The target is ribosome-binding factor A from Spirochaetales, a bacterial protein that helps the small ribosomal subunit mature. Its site comprises a loop bearing proline, arginine and aspartate, a second loop with adjacent phenylalanines, and a largely aliphatic helical face. The binder is a nanobody, numbered sequentially along its chain rather than by an antibody convention. All structures and binding changes here are computed predictions, not measurements.

Target sequence: MGEIRLKKVKSLLREEISSMISKKELKDPRIDPLSRISDISLSKDLKYAVVYISFFGAQAICDLTVEALNHSAGFIQGTLGRRLHLRAIPRLTFKSDRSIERGFEMNELLKGL

Starting nanobody: QVQLVESGGGLVQAGGSLRLSCAASGSISSIFYIGWYRQAPGKERELVAAIFIKSGTTYYADSVKGRFTISRDNAKNTVYLQMNSLKPEDTAVYYCAAKLKGRASEYWGQGTQVTVSS

Computed backbone of the complex, before any changes:
């Protein structure tokens, strides 16, 4: 049951965040509407999520797009709260797909919070 | 389609300066960013500077920070790379490339040679 809920929450987050990007609901001009979510890593308590972004373009520019998404993370979380019928929306952190060291870095990120 | 033409390359002594130009024509209204890349013989092409067209946000590789400045003249649809304090290791063919918003591919110029003698 926890694994099914985790997969369901990931699917809802992926769908809605992808929609916000592709429909240009995020106003920062450093965000390409063709940016894609390659993976979402959720904590077991559903309080934290890392959203991994793949980018069509120079990889070095990807970090600037990710910076823009993180600047918008509070807006994105608030929008998800209004649109998704979940008890709580996880706090979002965006990362470039090329920097995934998944299990280890997620634990270190949570410790630094 | 977008066409890009680089100019301004040449031979310069170490410590000198050059300004490269990247003139854009065609369907330029959707350009997301323009980047300057360089490729030395036997090396991989590397991005050295880029500018997001709408925001003006810039990127610089660590090897050129403080020495190179990217800028844009909207009236001429031209992006410049001002290269100061040039070093022999800056010797390369320099290319500009344009990434269109919402598209996967980039459009490339033919390149301009920069040679820095010691």
């Amino acid at each position: 049951m926890g694994e099914i809920r985790l997969k369901k929450v990931k699917s809802l987050l992926r769908e809605e965040i992808s929609s916000m990007i592709s429909k240009k609901e995020l106003k920062d001009p450093r965000i390409d509407p063709l940016s894609r979510i390659s993976d979402i890593s959720l904590s077991k308590d559903l309080k934290y999520a890392v959203v991994y972004i793949s980018f069509f373009g120079a990889q070095a520019i990807c970090d600037l797009t990710v910076e823009a998404l993180n600047h918008s993370a509070g807006f994105i979380q608030g929008t998800l709260g209004r649109r998704l019928h979940l008890r709580a929306i996880p706090r979002l952190t965006f990362k470039s797909d090329r920097s995934i060291e998944r299990g280890f870095e997620m634990n270190e990120l949570l410790k630094g919070l | 389609q977008v066409q890009l033409v680089e100019s301004g390359g040449g031979l310069v002594q170490a410590g000198g300066s050059l300004r490269l130009s990247c003139a854009a024509s065609g369907s330029i209204s959707s350009i997301f960013y323009i980047g300057w890349y360089r490729q030395a013989p036997g090396k991989e092409r590397e991005l050295v500077a880029a500018i997001f067209i709408k925001s003006g946000t810039t990127y610089y590789a660590d090897s050129v920070k403080g020495r190179f400045t990217i800028s844009r003249d909207n009236a001429k649809n031209t992006v410049y790379l001002q290269m100061n304090s040039l070093k022999p290791e800056d010797t390369a063919v320099y290319y500009c490339a344009a990434k269109l918003k919402g598209r996967a591919s980039e459009y490339w110029g033919q390149g301009t040679q920069v040679t820095v003698s010691s």

In the starting design, which is the first lead, the binding loop CDR1 lies between the target's two loops and beside Ile61 of the helix. CDR2 spans target Pro29, Arg30 and the helix, while CDR3 meets target Asp32, Pro33 and Phe56. Mutations always refer to the nanobody.

The first candidate is Ala104Trp, in CDR3, where the alanine rests against target Phe56. In silico, its affinity falls far below that of the current lead. No reliable bound arrangement emerges, so the cause is uncertain, but the broad indole ring may fit poorly beside Phe56.

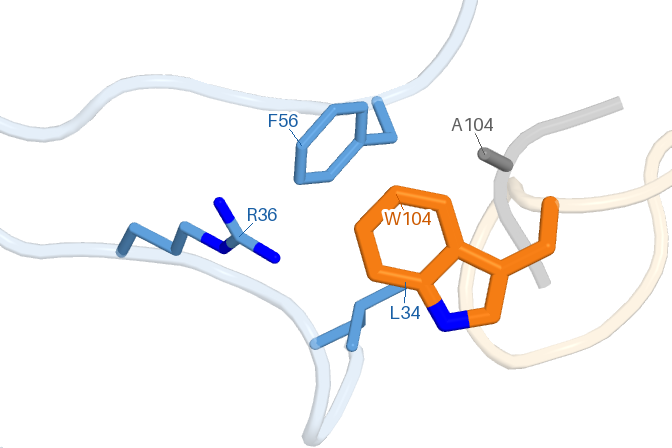
Ala104Trp is overlaid on the earlier pose near target Leu34, Arg36 and Phe56, with the old side chain gray, the new one orange and target residues blue. These views use one predicted model apiece and draw its polar contacts as dashes; some don't hold up in repeat predictions, and the text doesn't count them.

Phe32Tyr + Lys54Met + Leu100Lys alters all three CDRs. Phe32 nestles against target Arg30, Ile31, Asp32 and Phe55, Lys54 touches Pro29, and Leu100 grazes Asp32. The predicted verdict on binding is strongly unfavorable. The model cannot place this binder with confidence, and the loss cannot be assigned to any one mutation.

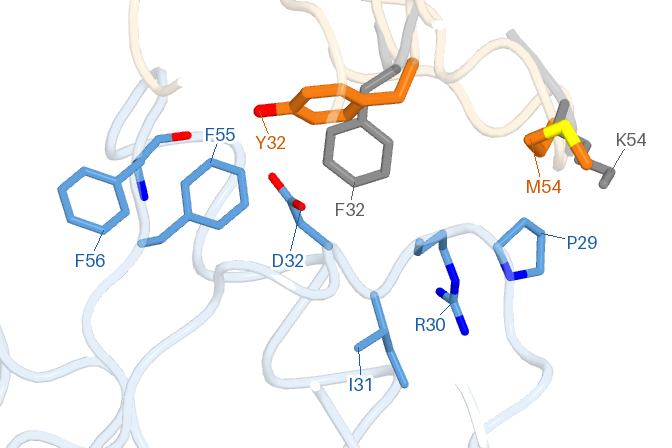
Phe32Tyr and Lys54Met are overlaid on the earlier pose near target Pro29, Arg30, Asp32 and Phe55.

Phe32Tyr alone adds just a hydroxyl to that CDR1 ring between the target's loops. Put simply, the binder is predicted to hold on less tightly. The tyrosine hydrogen-bonds to the backbone of target Arg30 and Asp32 but no longer rests on Ile31. Elsewhere, binder Tyr33 loses its hydrogen bond to target Ala58, and binder Lys99 its packing against Phe56. Satisfying the hydroxyl apparently shifts the binder, at a cost greater than the new bonds repay.

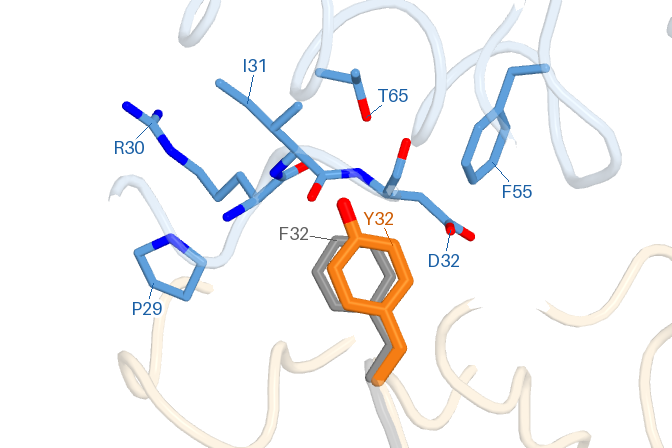
Phe32Tyr is shown in the new pose, with the old binder overlaid, near target Arg30, Ile31, Asp32 and Phe55.

Ser55Ala + Gly102Asp + Ala104Glu changes a CDR2 serine touching target Pro29, a CDR3 glycine whose backbone hydrogen-bonds to Asp32, and the alanine beside Phe56. Bearing these mutations, the binder is expected to bind far more weakly, and it finds no dependable pose. Placing carboxylates near the acidic Asp32 and nonpolar Phe56 is a plausible cause, though neither is tested alone.

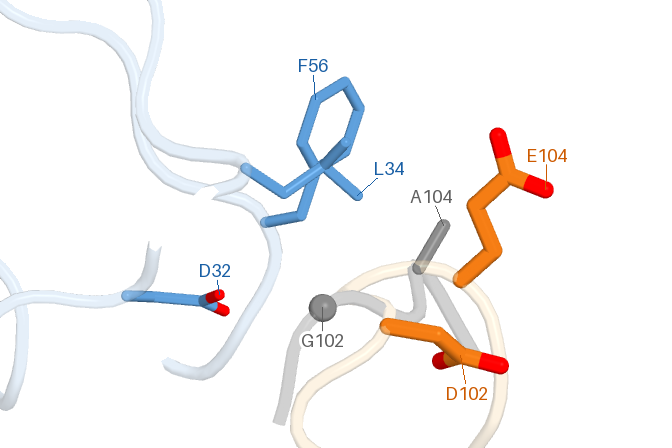
Gly102Asp and Ala104Glu are overlaid on the earlier pose near target Asp32, Leu34 and Phe56.

Tyr59Arg replaces a CDR2 ring that lies on Ala60 and Ile61 of the target helix. Modelled binding drops sharply, with no convincing complex. A flexible, charged side chain probably covers this nonpolar patch less well than a flat ring.

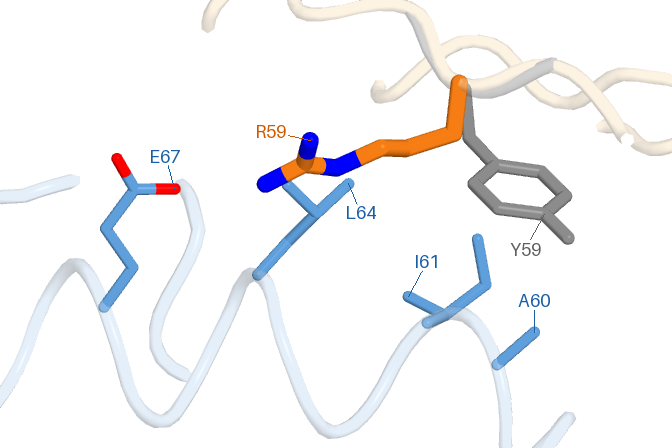
Tyr59Arg is overlaid on the earlier pose near target Ala60, Ile61, Leu64 and Glu67.

Next comes Tyr33His + Ala50Arg + Thr57Ala. In CDR1, Tyr33 contacts target Phe55 and Ile61 and hydrogen-bonds to the Ala58 backbone. In CDR2, Ala50 brushes Ile61 and Thr57 leans on Arg30. Computed affinity declines steeply, and the binder's placement is unresolved. Added polarity around Ile61 could be responsible, but the three effects are inseparable here.

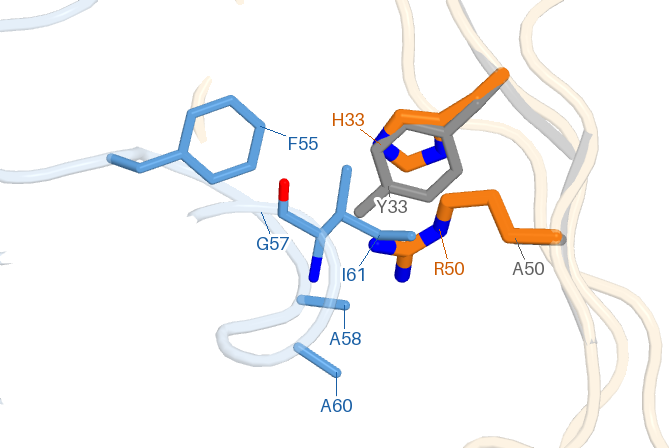
Tyr33His and Ala50Arg are overlaid on the earlier pose near target Phe55, Ala58 and Ile61.

Ser55Tyr enlarges the small CDR2 residue next to target Pro29. The model's verdict is decidedly unfavorable, and it offers no trustworthy pose. Aromatic rings often stack well on proline, but this position may lack room for one.

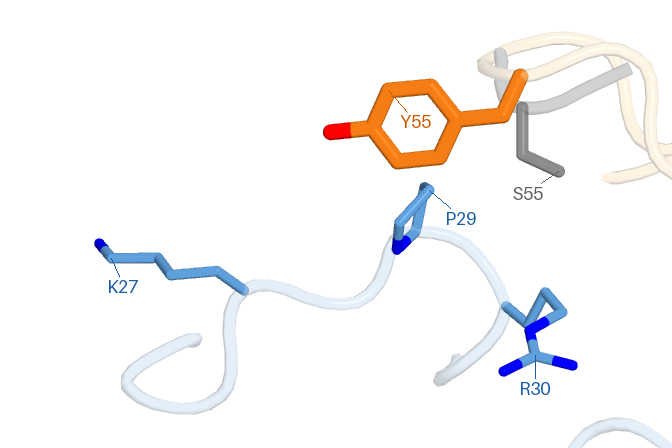
Ser55Tyr is overlaid on the earlier pose near target Lys27, Pro29 and Arg30.

Lys101Met exchanges a CDR3 lysine lying against target Pro33 for an uncharged chain of similar reach. The binder is predicted to grip more tightly, and this candidate becomes the current lead. Methionine keeps the Pro33 contact and also touches Asp32 in this model, suggesting that it settles more closely along the loop.

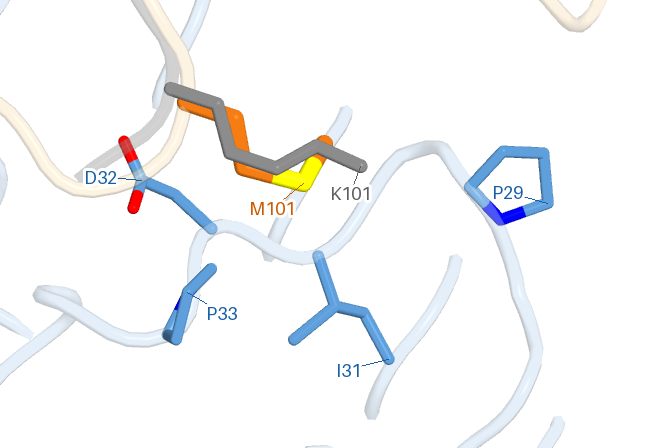
Lys101Met is shown near target Pro29, Ile31, Asp32 and Pro33.

Phe52Ile, added to that lead, alters a CDR2 ring set among target Arg30, Ile61 and Leu64. With this mutation, binding is computed to be stronger, and it too is carried forward. Isoleucine keeps the same partners. Binder Phe32 now reaches Ile61 and binder Ser55 rests on Pro29, while framework Leu47 leaves Ile61. The smaller, branched side chain seems to fill the space adequately while letting its neighbors approach.

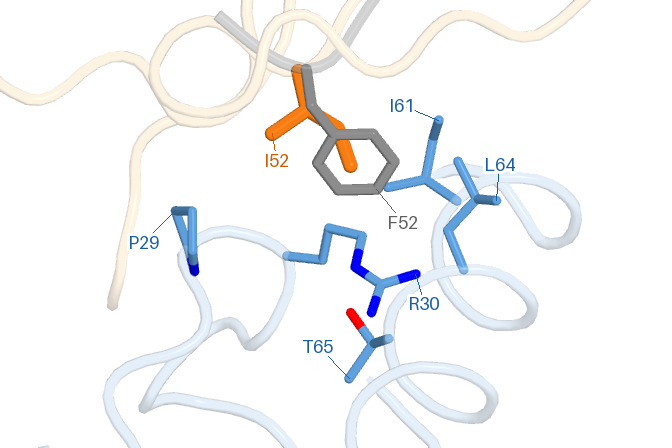
Phe52Ile is shown near target Arg30, Ile61 and Leu64.

Ala50Leu extends the CDR2 residue that only skims target Ile61. Binding falls heavily, according to the model. Leucine does lie against Ile61, but across the interface binder Lys99 loses both its packing and its backbone hydrogen bond with target Phe56. The extra bulk may act as a wedge, gaining a local contact while displacing CDR3.

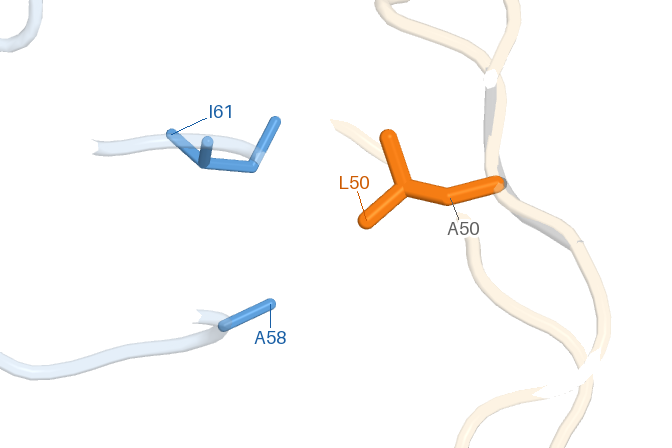
Ala50Leu is shown in the new pose, with the old binder overlaid, near target Ala58 and Ile61.

In Tyr33Met + Lys54Glu + Gly102Trp, the outgoing tyrosine contacts target Ala58 and Ile61, the lysine lightly touches Pro29, and the glycine backbone bonds to Asp32. In silico, affinity ends up far below the current lead's, without a credible bound structure. Losing the tyrosine's hydrogen bond or crowding CDR3 with tryptophan might each contribute, as might the charge reversal.

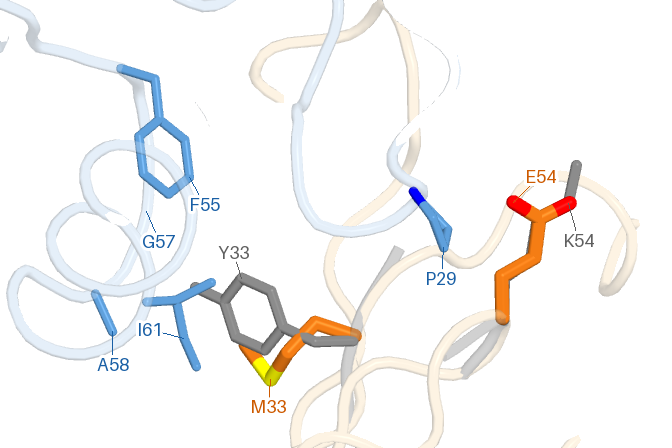
Tyr33Met and Lys54Glu are overlaid on the earlier pose near target Pro29, Ala58 and Ile61.

Ser105Gly changes a CDR3 residue with no persistent target contact. The predicted effect on binding is strongly unfavorable, and no pose is well supported. Contacts do not explain this, although glycine could loosen the loop that presents Lys99 and Ala104.

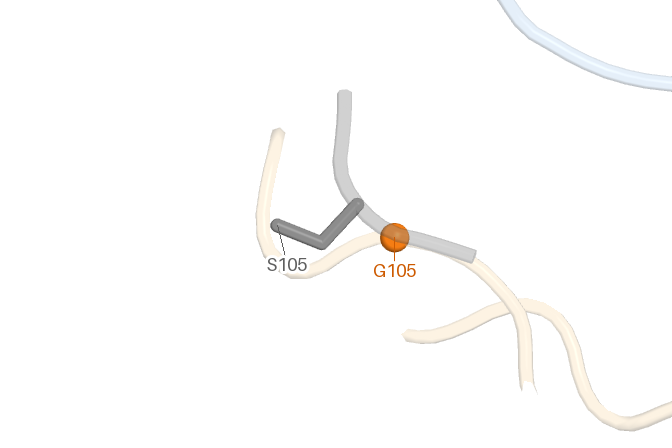
Ser105Gly is shown with no target residue close enough to draw.

Lys99Val shortens a CDR3 side chain that forms a salt bridge with target Asp32, lies along Phe55 and Phe56, and hydrogen-bonds to the Phe56 backbone. The binder is expected to hold far less tightly. Valine still touches Phe56, now joined by binder Glu106, but the polar links are gone. Lysine probably suits this spot because its hydrocarbon stem covers the rings while its charged tip reaches Asp32.

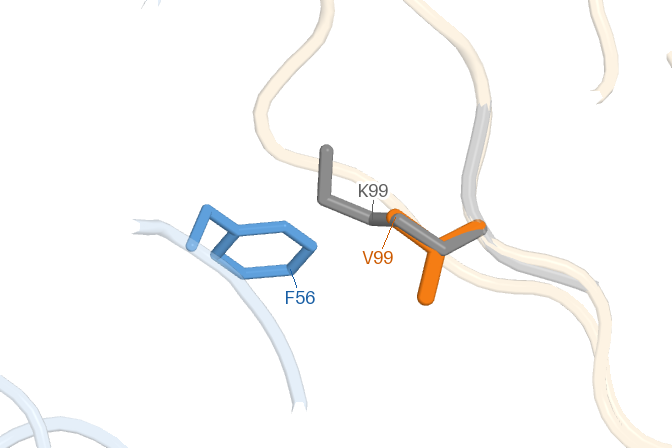
Lys99Val is shown in the new pose, with the old binder overlaid, near target Phe56.

Tyr33His, now on its own, replaces the CDR1 ring that touches target Ile61 and bonds to the Ala58 backbone. Carrying it, the binder is predicted to bind much more weakly and has no settled pose. Histidine is likely too short and polar to do both jobs. This mutation alone could account for the loss in the earlier combination containing it.

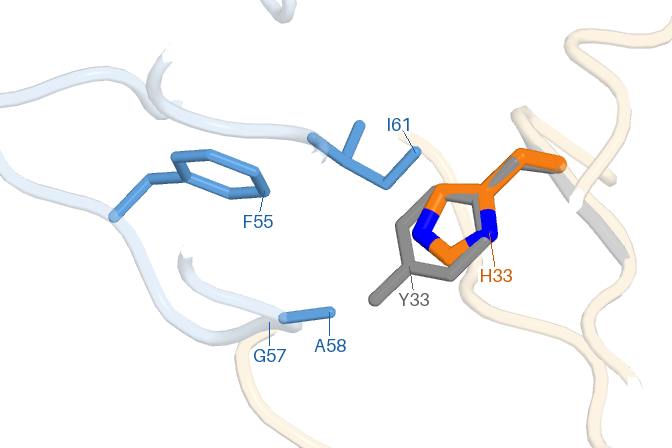
Tyr33His is overlaid on the earlier pose near target Phe55, Ala58 and Ile61.

Ser55Ala + Met101Arg + Gly102Thr revisits the serine on target Pro29, the methionine on Pro33 and the glycine bonded to Asp32. Modelled binding rises, making this the current lead. Ala55 contacts both Pro29 and Arg30, and Arg101 retains Pro33 despite lying near the like-charged target Lys24. Thr102 just brushes Leu34, and the backbone bond to Asp32 disappears. Closer packing at position 55 may help, but no mutation can be credited individually. The result does suggest that the acidic residues, rather than Ser55Ala, drove the earlier combination's loss.

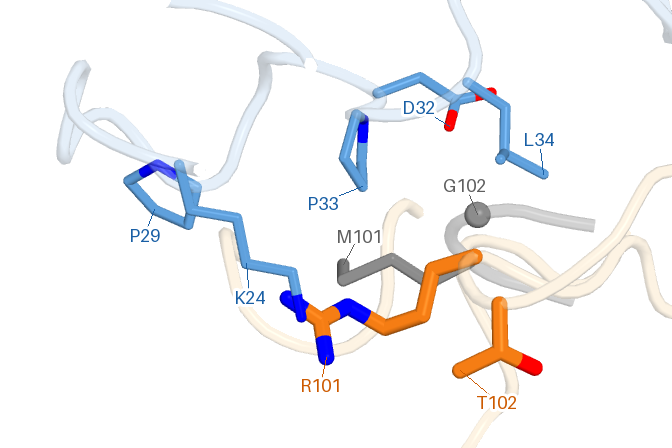
Met101Arg and Gly102Thr are shown near target Lys24, Asp32, Pro33 and Leu34.

Ala104Tyr returns to the CDR3 alanine beside target Phe56. Its computed affinity is on par with the current lead's, so alanine stays. Tyrosine touches Leu34, Arg36 and Phe56 and hydrogen-bonds to the Leu34 backbone, yet these contacts bring no net gain. A ring can evidently fit here, so tryptophan's result may reflect its particular shape or the earlier lead's different surroundings.

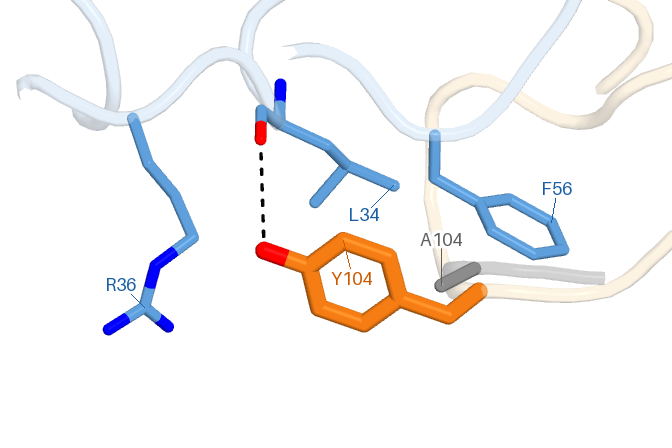
Ala104Tyr is shown near target Leu34, Arg36 and Phe56.

Ile34Val trims a CDR1 residue that makes no lasting contact with the target. The predicted verdict is neutral, and isoleucine is kept. Valine makes no lasting contact either, and presumably supports the nanobody's fold in much the same way.

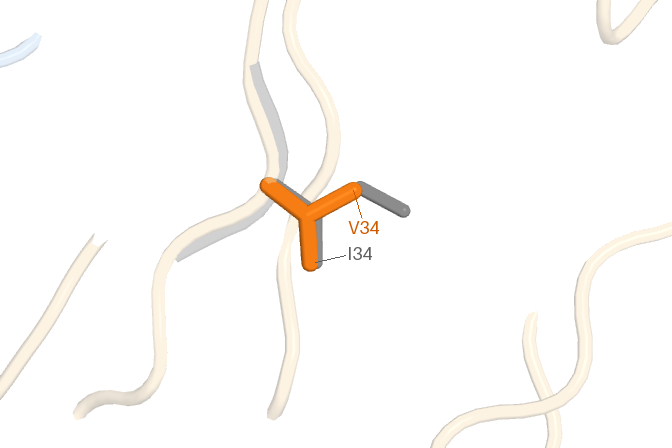
Ile34Val is shown with no target residue close enough to draw.

The best design overall carries Phe52Ile + Ser55Ala + Lys101Arg + Gly102Thr relative to the start. It is predicted to bind far better, with a confidently modelled interface.

Final nanobody: QVQLVESGGGLVQAGGSLRLSCAASGSISSIFYIGWYRQAPGKERELVAAIIIKAGTTYYADSVKGRFTISRDNAKNTVYLQMNSLKPEDTAVYYCAAKLRTRASEYWGQGTQVTVSS

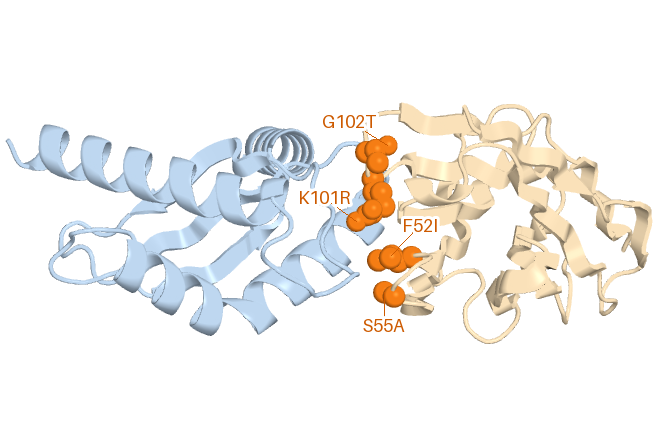
The whole final complex is shown with the target pale blue, the binder pale orange and side chains that differ from the start as orange spheres.

For this target, the predictions favor close nonpolar packing around Ile61, secured by well-placed polar links. On the binder, that means phenylalanine at 32 between the target's loops, tyrosine at 33 bonding to the Ala58 backbone, tyrosine at 59 over the helix, and lysine at 99 bridging to Asp32 beside Phe56. Position 52 prefers isoleucine to phenylalanine, positions 50 and 55 do best small, and 101 accepts a long chain against Pro33, charged or not. Threonine is compatible at 102, and 104 takes alanine or tyrosine.

The predictions argue against a hydroxyl at 32, histidine at 33, bulk at 50 or 55, arginine at 59, a short nonpolar residue at 99, tryptophan at 104 and glycine at 105, and more tentatively against acidic residues at 102 and 104. A new contact appears worthwhile only when the rest of the interface stays well seated.